User: The target is a bacterial acetyltransferase, a ribosomal protein N-acetylase, and the binder is a 65-residue minibinder.

Target sequence: MLTGELIRLRPLEPEDADTLWRWHNDPEVTRWLPADHPESLAQIRERFTHRKPNSFSQVDFAIESLAVGTLIGTCTLRDATPEQGRAELDIYLGEKDHWGGGYGTDAMRTLCRYGFDMMRLHMIALWVVVDNEAAIHIYKKLGFQVDGRHRQSFRGQNGQWHDEYLMSLLEGELR

Starting design: MPWIADNPEMIRHLQAAADEYRRENDTGEDRFIVVRLDGKEYLVELDDRGRVPFFKLRRPRRWLF

Predicted complex (target, then binder):
Amino acid sequence: MLTGELIRLRPLEPEDADTLWRWHNDPEVTRWLPADHPESLAQIRERFTHRKPNSFSQVDFAIESLAVGTLIGTCTLRDATPEQGRAELDIYLGEKDHWGGGYGTDAMRTLCRYGFDMMRLHMIALWVVVDNEAAIHIYKKLGFQVDGRHRQSFRGQNGQWHDEYLMSLLEGELR
Amino acid sequence: MPWIADNPEMIRHLQAAADEYRRENDTGEDRFIVVRLDGKEYLVELDDRGRVPFFKLRRPRRWLF
């Protein structure tokens, strides 16, 4: 259990599947998430029941709001090895009434603290669609810097292609 | 797939792909670029001299676990 100012991070549980399924059926929630083929709730529940434990190379957390005590999002550090000390970060908030209140910033800071202090990572990186201004604002505030731009790598829900930034944060840079 | 630094053959091929990509695109001082090799996308890091010290296979992100 990792506790921030507004959120706590906990391992995912099988019962989280229902909430994530609902989020992925909401086009506002999935606007800037990679497209997936639709899946049934039963398929998602089966996958959550057999989820592998968290490990150095894949750490998945549920984001819980301290204000309401319920699941509001997920975040992940993936592809890390001790030898290289580098991970990629994925995050989203699925509960729209928690957008814009500092919950995403607090979850990001809490996760990055864990990655740097407990996992001893050197670098955390993320991909973000360049048009996702709200997310980019959060990442820059936390100290992430743009390291590259991949052209036409994300297809929006309306079929338009968007660029993505690769942003990174080094140990000691977290604000 | 983790970042890889000790595969000289792959680094040589990715170095050539990175050099070609940079000739055709203005990457400025980008530290990371995405290059294609044999139908796969690789995220490659560039040092100050444009050398590729590390790379990883770029994989689709999955948001439903």

How does this design sit on the target?

Model: It has no settled position, so none of its contacts can be named reliably. All structures and effects on binding here are a computer model's plausible estimates, not measurements. Each variant is compared with the parent sequence, meaning the best design so far, and every swap is in the binder.

User: Consider Y21→K + F54→Y. Does it raise, lower, or preserve binding?

Model: Y21 is in the first helix and F54 in a loop, neither with a defined partner. The pair is predicted to roughly preserve binding. The pose remains uncertain, and the parent sequence stays.

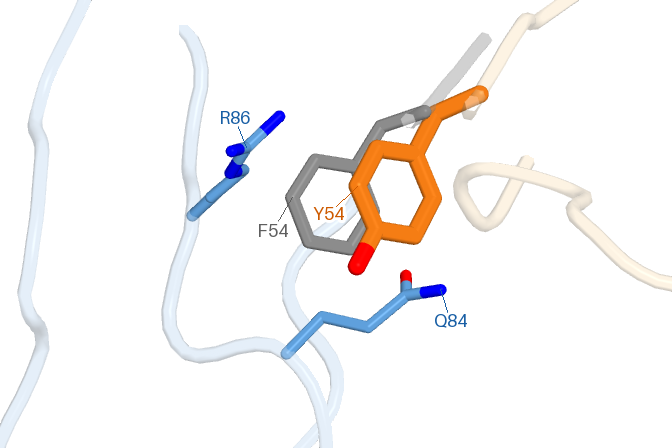
F54→Y beside target Q84 and R86, with the old side chain gray, the new one orange and target residues blue. Throughout, dashed lines are the polar contacts of just the one model drawn; the description keeps to bonds found in a majority of the models.

User: After W3→E, how well does this binder bind?

Model: W3 lies in the N-terminal loop, with no reliable contacts. The variant is predicted to bind less well and is dropped. A large aromatic ring gives way to an acid, but without a firm pose the cause is unclear.

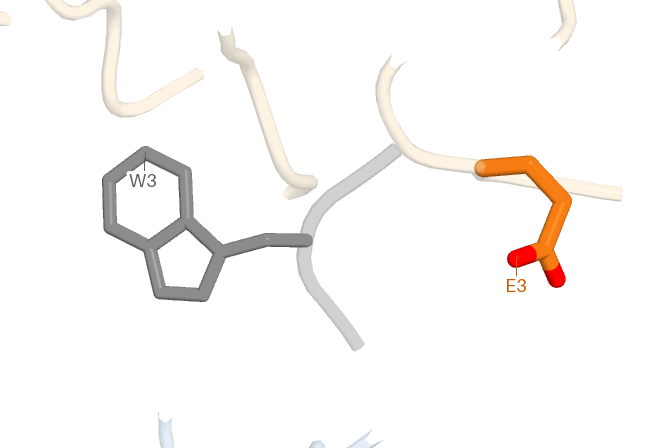
W3→E, with the old binder laid onto the new pose and no target residue near enough to draw.

User: Is P2→Q an upgrade?

Model: P2 is in the same unplaced loop. No, this is a predicted downgrade, so proline stays. Glutamine allows a looser backbone, but the binder's position is still too uncertain to explain the result.

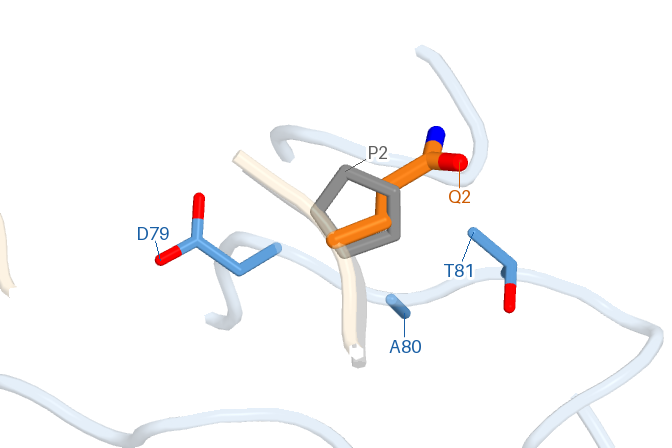
P2→Q beside target D79, A80 and T81.

User: Consider A5→H + D30→N + K56→S + R61→Y. Does binding rise, fall, or hold?

Model: K56 is on the third strand and the others are in loops, all without known partners. Predicted binding falls, and none is kept. No clear pose emerges, and no single swap can be blamed.

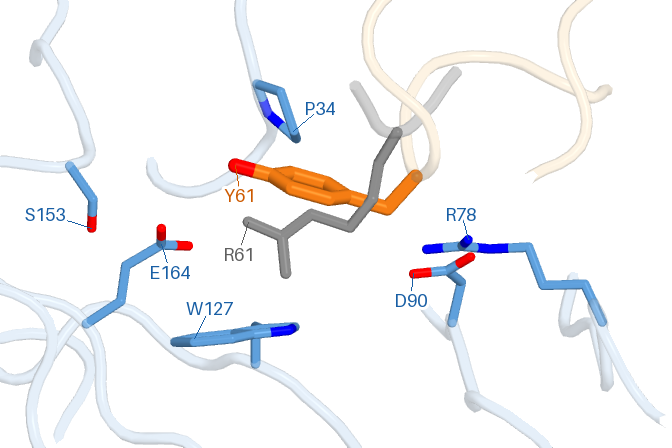
R61→Y among target P34, R78, D90, W127 and E164.

User: After E41→L, how well does it bind?

Model: E41 is on the second strand, its contacts undefined. Binding is expected to be weaker than before, so glutamate stays. The leucine variant is also unplaced, leaving no contacts to explain why.

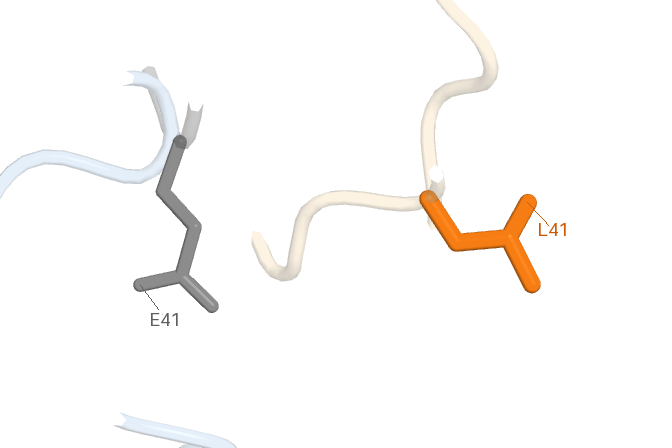
E41→L, with the old binder overlaid on the new pose and no target residue within drawing range.

User: Is L43→V an upgrade?

Model: L43, also on the second strand, has no established partner. Yes, this is a predicted upgrade, and it becomes the parent sequence. The binder now takes a definite pose, with V43 against target W127. Valine is shorter and favors strand geometry, which may seat this strand more comfortably beside the bulky indole.

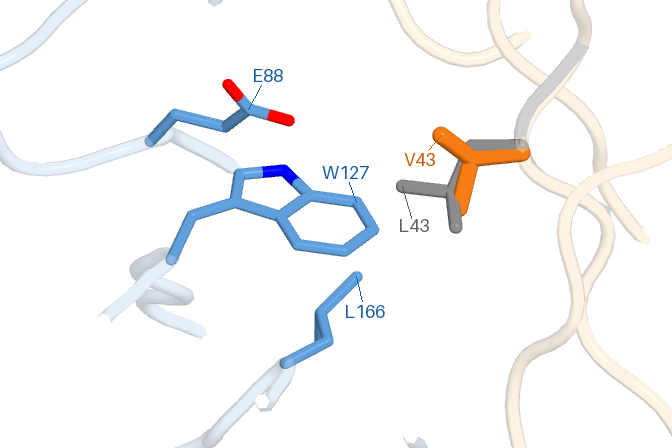
L43→V beside target E88, W127 and L166.

User: Consider F32→Y + W63→F + L64→A + F65→I. Does it raise, lower, or preserve binding?

Model: F32, on the first strand, lies against target M123, D147 and L166, with a backbone hydrogen bond to D147. In the binder's tail, W63 nestles among target W23, H24, T30, L33 and Y92, hydrogen bonding to H24. L64 touches target L20, H24 and I44. F65 meets target L12, L20, F48, D60 and T74, and its backbone bonds to target R47.

The swaps lower predicted binding and are discarded. The pose becomes uncertain, perhaps because the smaller tail residues fill a largely hydrophobic surface poorly, though F32→Y could contribute.

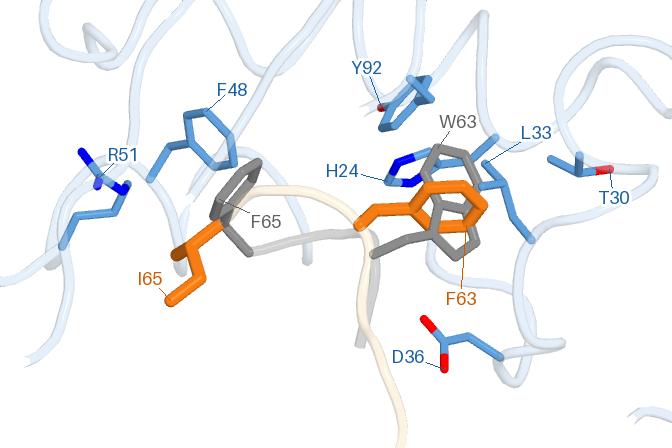
W63→F and F65→I among target H24, T30, L33, F48 and Y92.

User: After D30→S + R58→Q, how well does it bind?

Model: Both are loop residues: D30 touches target G148, while R58 rests on target H150 and forms a salt bridge with target E164. The variant is predicted to bind far less well, and the parent sequence stays. The binder loses its defined position. Neutral glutamine cannot make that salt bridge, which may matter, but neither swap is isolated.

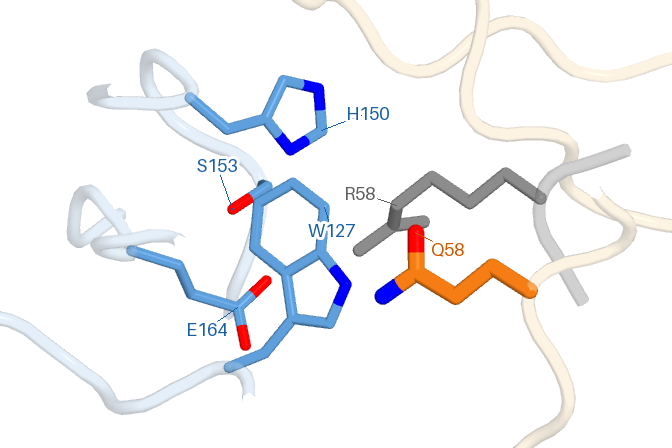
R58→Q beside target W127, H150, S153 and E164.

User: Is K56→N an upgrade?

Model: K56 forms salt bridges from the third strand to target D79 and E88, close to the positive target R78. No, it is a large predicted downgrade, so lysine stays. No reliable pose remains, presumably because short, neutral asparagine cannot pair with those acids as lysine does.

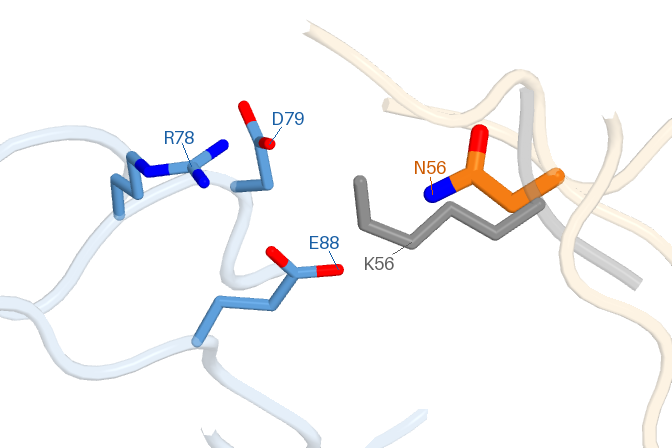
K56→N beside target R78, D79 and E88.

User: Consider R58→Y. Does it raise, lower, or preserve binding?

Model: R58 is the loop residue touching target H150 and paired with target E164. The swap raises predicted binding and joins the parent sequence. Y58 lies against both target W127 and H150 and hydrogen bonds to E164, while binder L64 loses touch with target I44. The ring probably adds useful packing while its hydroxyl keeps a polar link, so a positive charge seems unnecessary here.

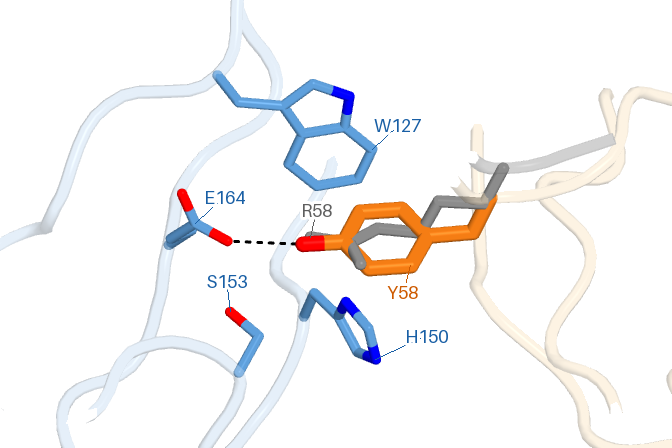
R58→Y beside target W127, H150, S153 and E164.

User: After E45→L, how well does it bind?

Model: E45, on the second strand, makes a salt bridge with target R86. Modelled binding is much weaker, and the swap is dropped. The pose is no longer dependable, plausibly because leucine leaves that arginine without its opposite charge.

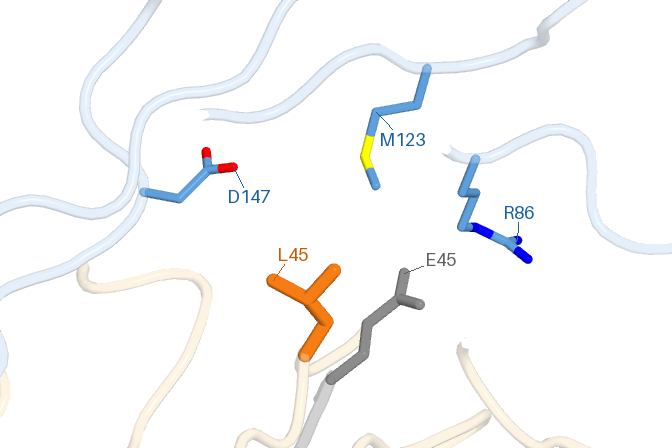
E45→L beside target R86, M123 and D147.

User: Is R31→W + R61→L an upgrade?

Model: Both sit in loops. R31 touches target D147, bonding backbone to backbone, and lies near the like charge of target R86. R61 contacts target P34 and D90 and hydrogen bonds to the backbone of target W32.

No, the pair is a severe predicted downgrade, and both arginines stay. The variant has no clear placement. Leucine's inability to make a side-chain hydrogen bond, tryptophan's bulk, or both could be responsible.

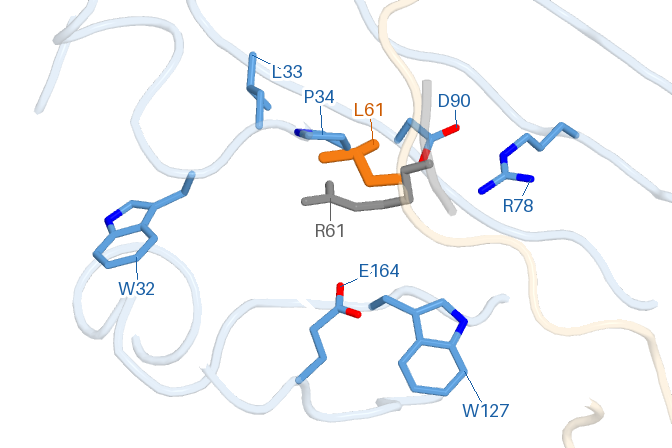
R61→L among target W32, L33, P34 and D90.

User: Consider V34→N + Y58→S + W63→F + F65→D. Does binding rise, fall, or hold?

Model: V34, on the first strand, touches target H150, and Y58 engages target W127, H150 and E164. In the tail, W63 meets target H24, T30, L33 and Y92, while F65 meets target L20, F48 and R47.

Predicted binding falls sharply, so the parent sequence stays. The pose becomes unresolved. Shrinking aromatics and putting polar groups at packing sites probably weakens several patches together, in unknown shares.

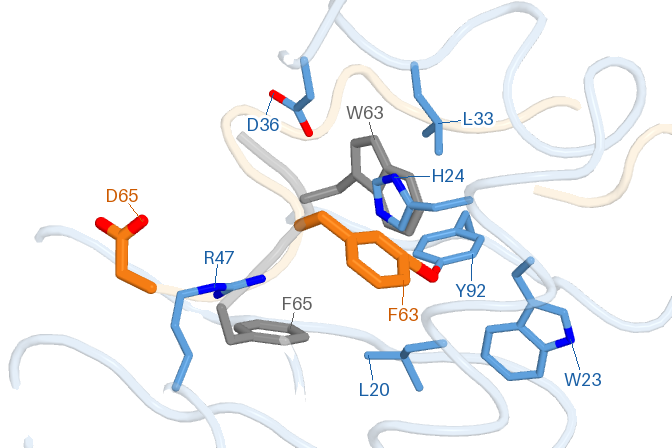
W63→F and F65→D among target L20, H24, L33, R47 and Y92.

User: After F32→Y + Y58→I, how well does it bind?

Model: F32 sits against target M123, D147 and L166, while Y58 spans target W127 and H150 and bonds to E164. The variant is expected to bind far less well, and neither swap is kept. No firm pose survives. The added hydroxyl may fit poorly at position 32, and isoleucine lacks both ring and hydroxyl at 58, but these effects cannot be separated.

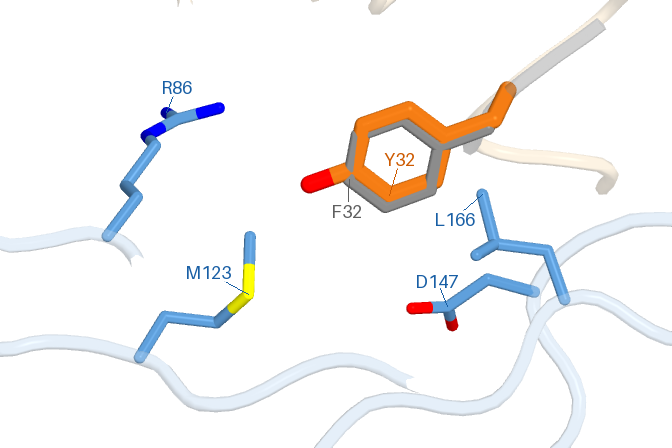
F32→Y beside target R86, M123, D147 and L166.

User: Is D30→F + F54→M an upgrade?

Model: In the binder's loops, D30 now touches target D147 and G148, and F54 leans on target Q84 and R86. Yes, this is a large predicted upgrade, and both swaps are carried forward. F30 keeps the old contacts and also reaches target R149, while M54 keeps the same partners. Removing an acid beside target D147 and widening the packing may help, though flexible methionine could also fit better.

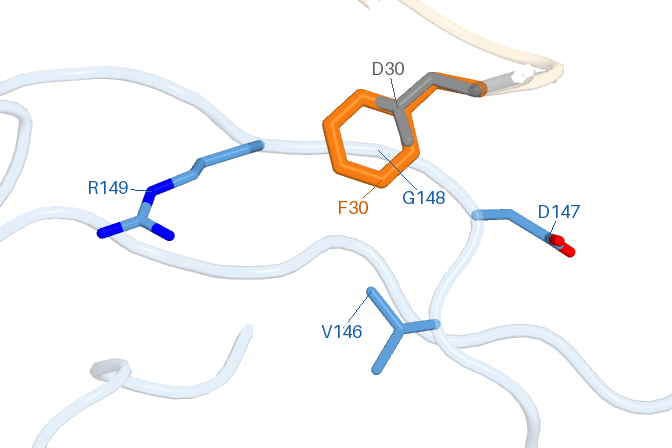
D30→F beside target V146, D147, G148 and R149.

User: Consider E20→R. Does it raise, lower, or preserve binding?

Model: E20 is on the first helix, with no lasting target contact. The swap is expected to roughly preserve binding, and the parent sequence stays. R20 finds no steady partner either, which may be why the charge reversal matters little. Elsewhere, binder R62 loses its salt bridge to target D36 without evident cost.

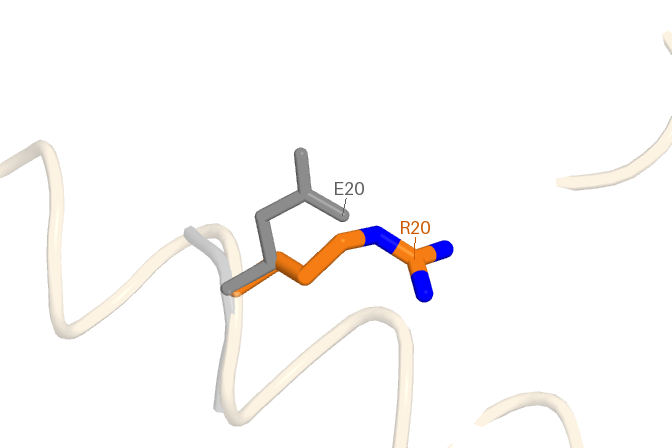
E20→R, with no target residue close enough to draw.

User: After H13→R + T27→V + E29→D + R62→E, how well does it bind?

Model: H13 is in the first helix and the rest are in loops. Only R62 has a steady partner, its salt bridge to target D36. The variant is predicted to bind better and becomes the parent sequence.

None of the new side chains holds a target contact. However, binder R61 gains a hydrogen bond to the backbone of target I91 while losing a salt bridge to target E164. Binder W63 bonds to the backbone of target P34, and binder K56 is no longer close to target R78. The tail may settle more favorably, but no one swap can take the credit.

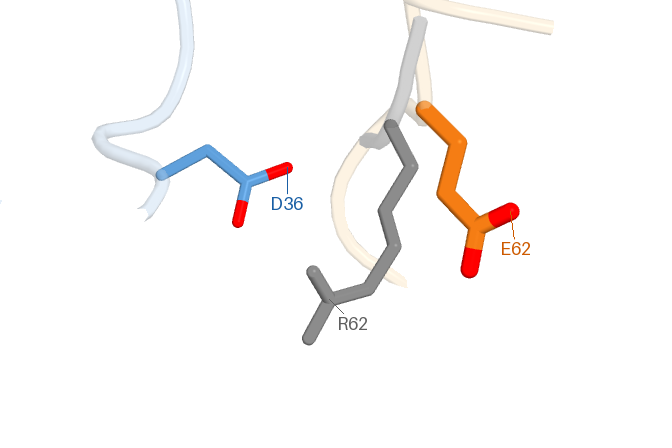
R62→E beside target D36.

User: Is F30→D + V43→L + M54→R + Y58→R an upgrade?

Model: F30 covers target D147 through R149, V43 touches target W127, M54 meets target Q84 and R86, and Y58 engages target W127, H150 and E164. No, it is a large predicted downgrade and is discarded.

The binder still has a defined pose. D30 loses target R149, and R58 loses target W127 despite forming a salt bridge with E164. R54 hydrogen bonds to target Q84 but brings positive charge near R86, while L43 touches target W127 and L166. Lost aromatic packing and charge repulsion probably outweigh the added contacts.

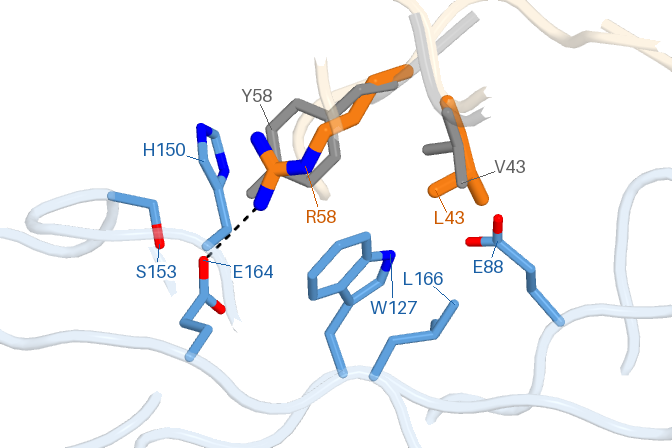
Y58→R and V43→L among target W127, H150, E164 and L166.

User: Consider V34→S. Does binding rise, fall, or hold?

Model: V34 reaches from the first strand to target W127 and H150. Predicted binding falls steeply, so valine stays. S34 keeps only H150, and new contacts from binder Y21 to target R151 and binder E41 to target H150 do not compensate. Small, polar serine probably leaves the indole poorly covered.

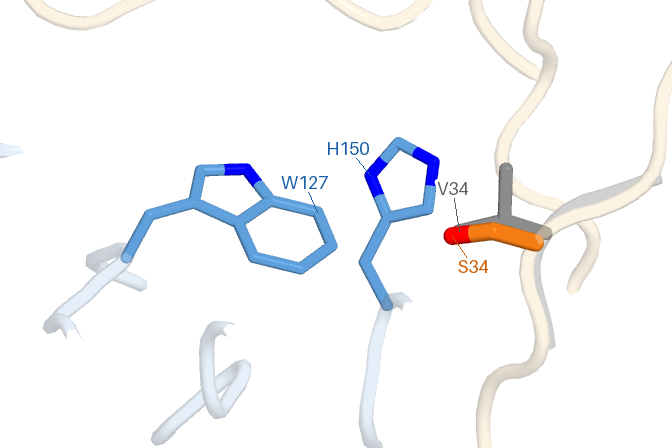
V34→S beside target W127 and H150.

User: Which design comes out best overall?

Model: The one carrying H13→R + T27→V + E29→D + D30→F + L43→V + F54→M + R58→Y + R62→E. It is predicted to bind far better than the start, with a confidently modelled interface.

Final design: MPWIADNPEMIRRLQAAADEYRRENDVGDFRFIVVRLDGKEYVVELDDRGRVPMFKLYRPREWLF

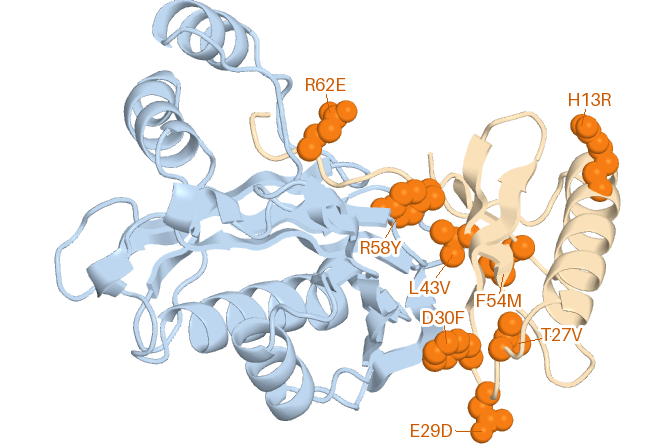
The whole final complex, with the target pale blue, the binder pale orange and side chains that differ from the start as orange spheres.

User: What does this target want from a binder?

Model: The predictions favor close packing around target W127 and H150, with compact valines at binder positions 34 and 43 and a tyrosine at 58 that also bonds to target E164. They favor matched charges too: binder K56 against target D79 and E88, and binder E45 against target R86. Single swaps support each of these.

Grouped swaps suggest, less firmly, phenylalanines at binder positions 30 and 32 near target D147, methionine at 54, arginines at 31 and 61, and a bulky hydrophobic tail of W63, L64 and F65 around target L20, H24 and F48. Binder P2, W3 and E41 also look worth keeping, and end up meeting target T81, Q84 and H150 respectively.

The predictions argue against neutralizing binder position 45 or 56, or putting a small polar residue at 34. More tentatively, they disfavor shrinking the tail's side chains, adding a hydroxyl at binder position 32, and placing further positive charge beside target R86.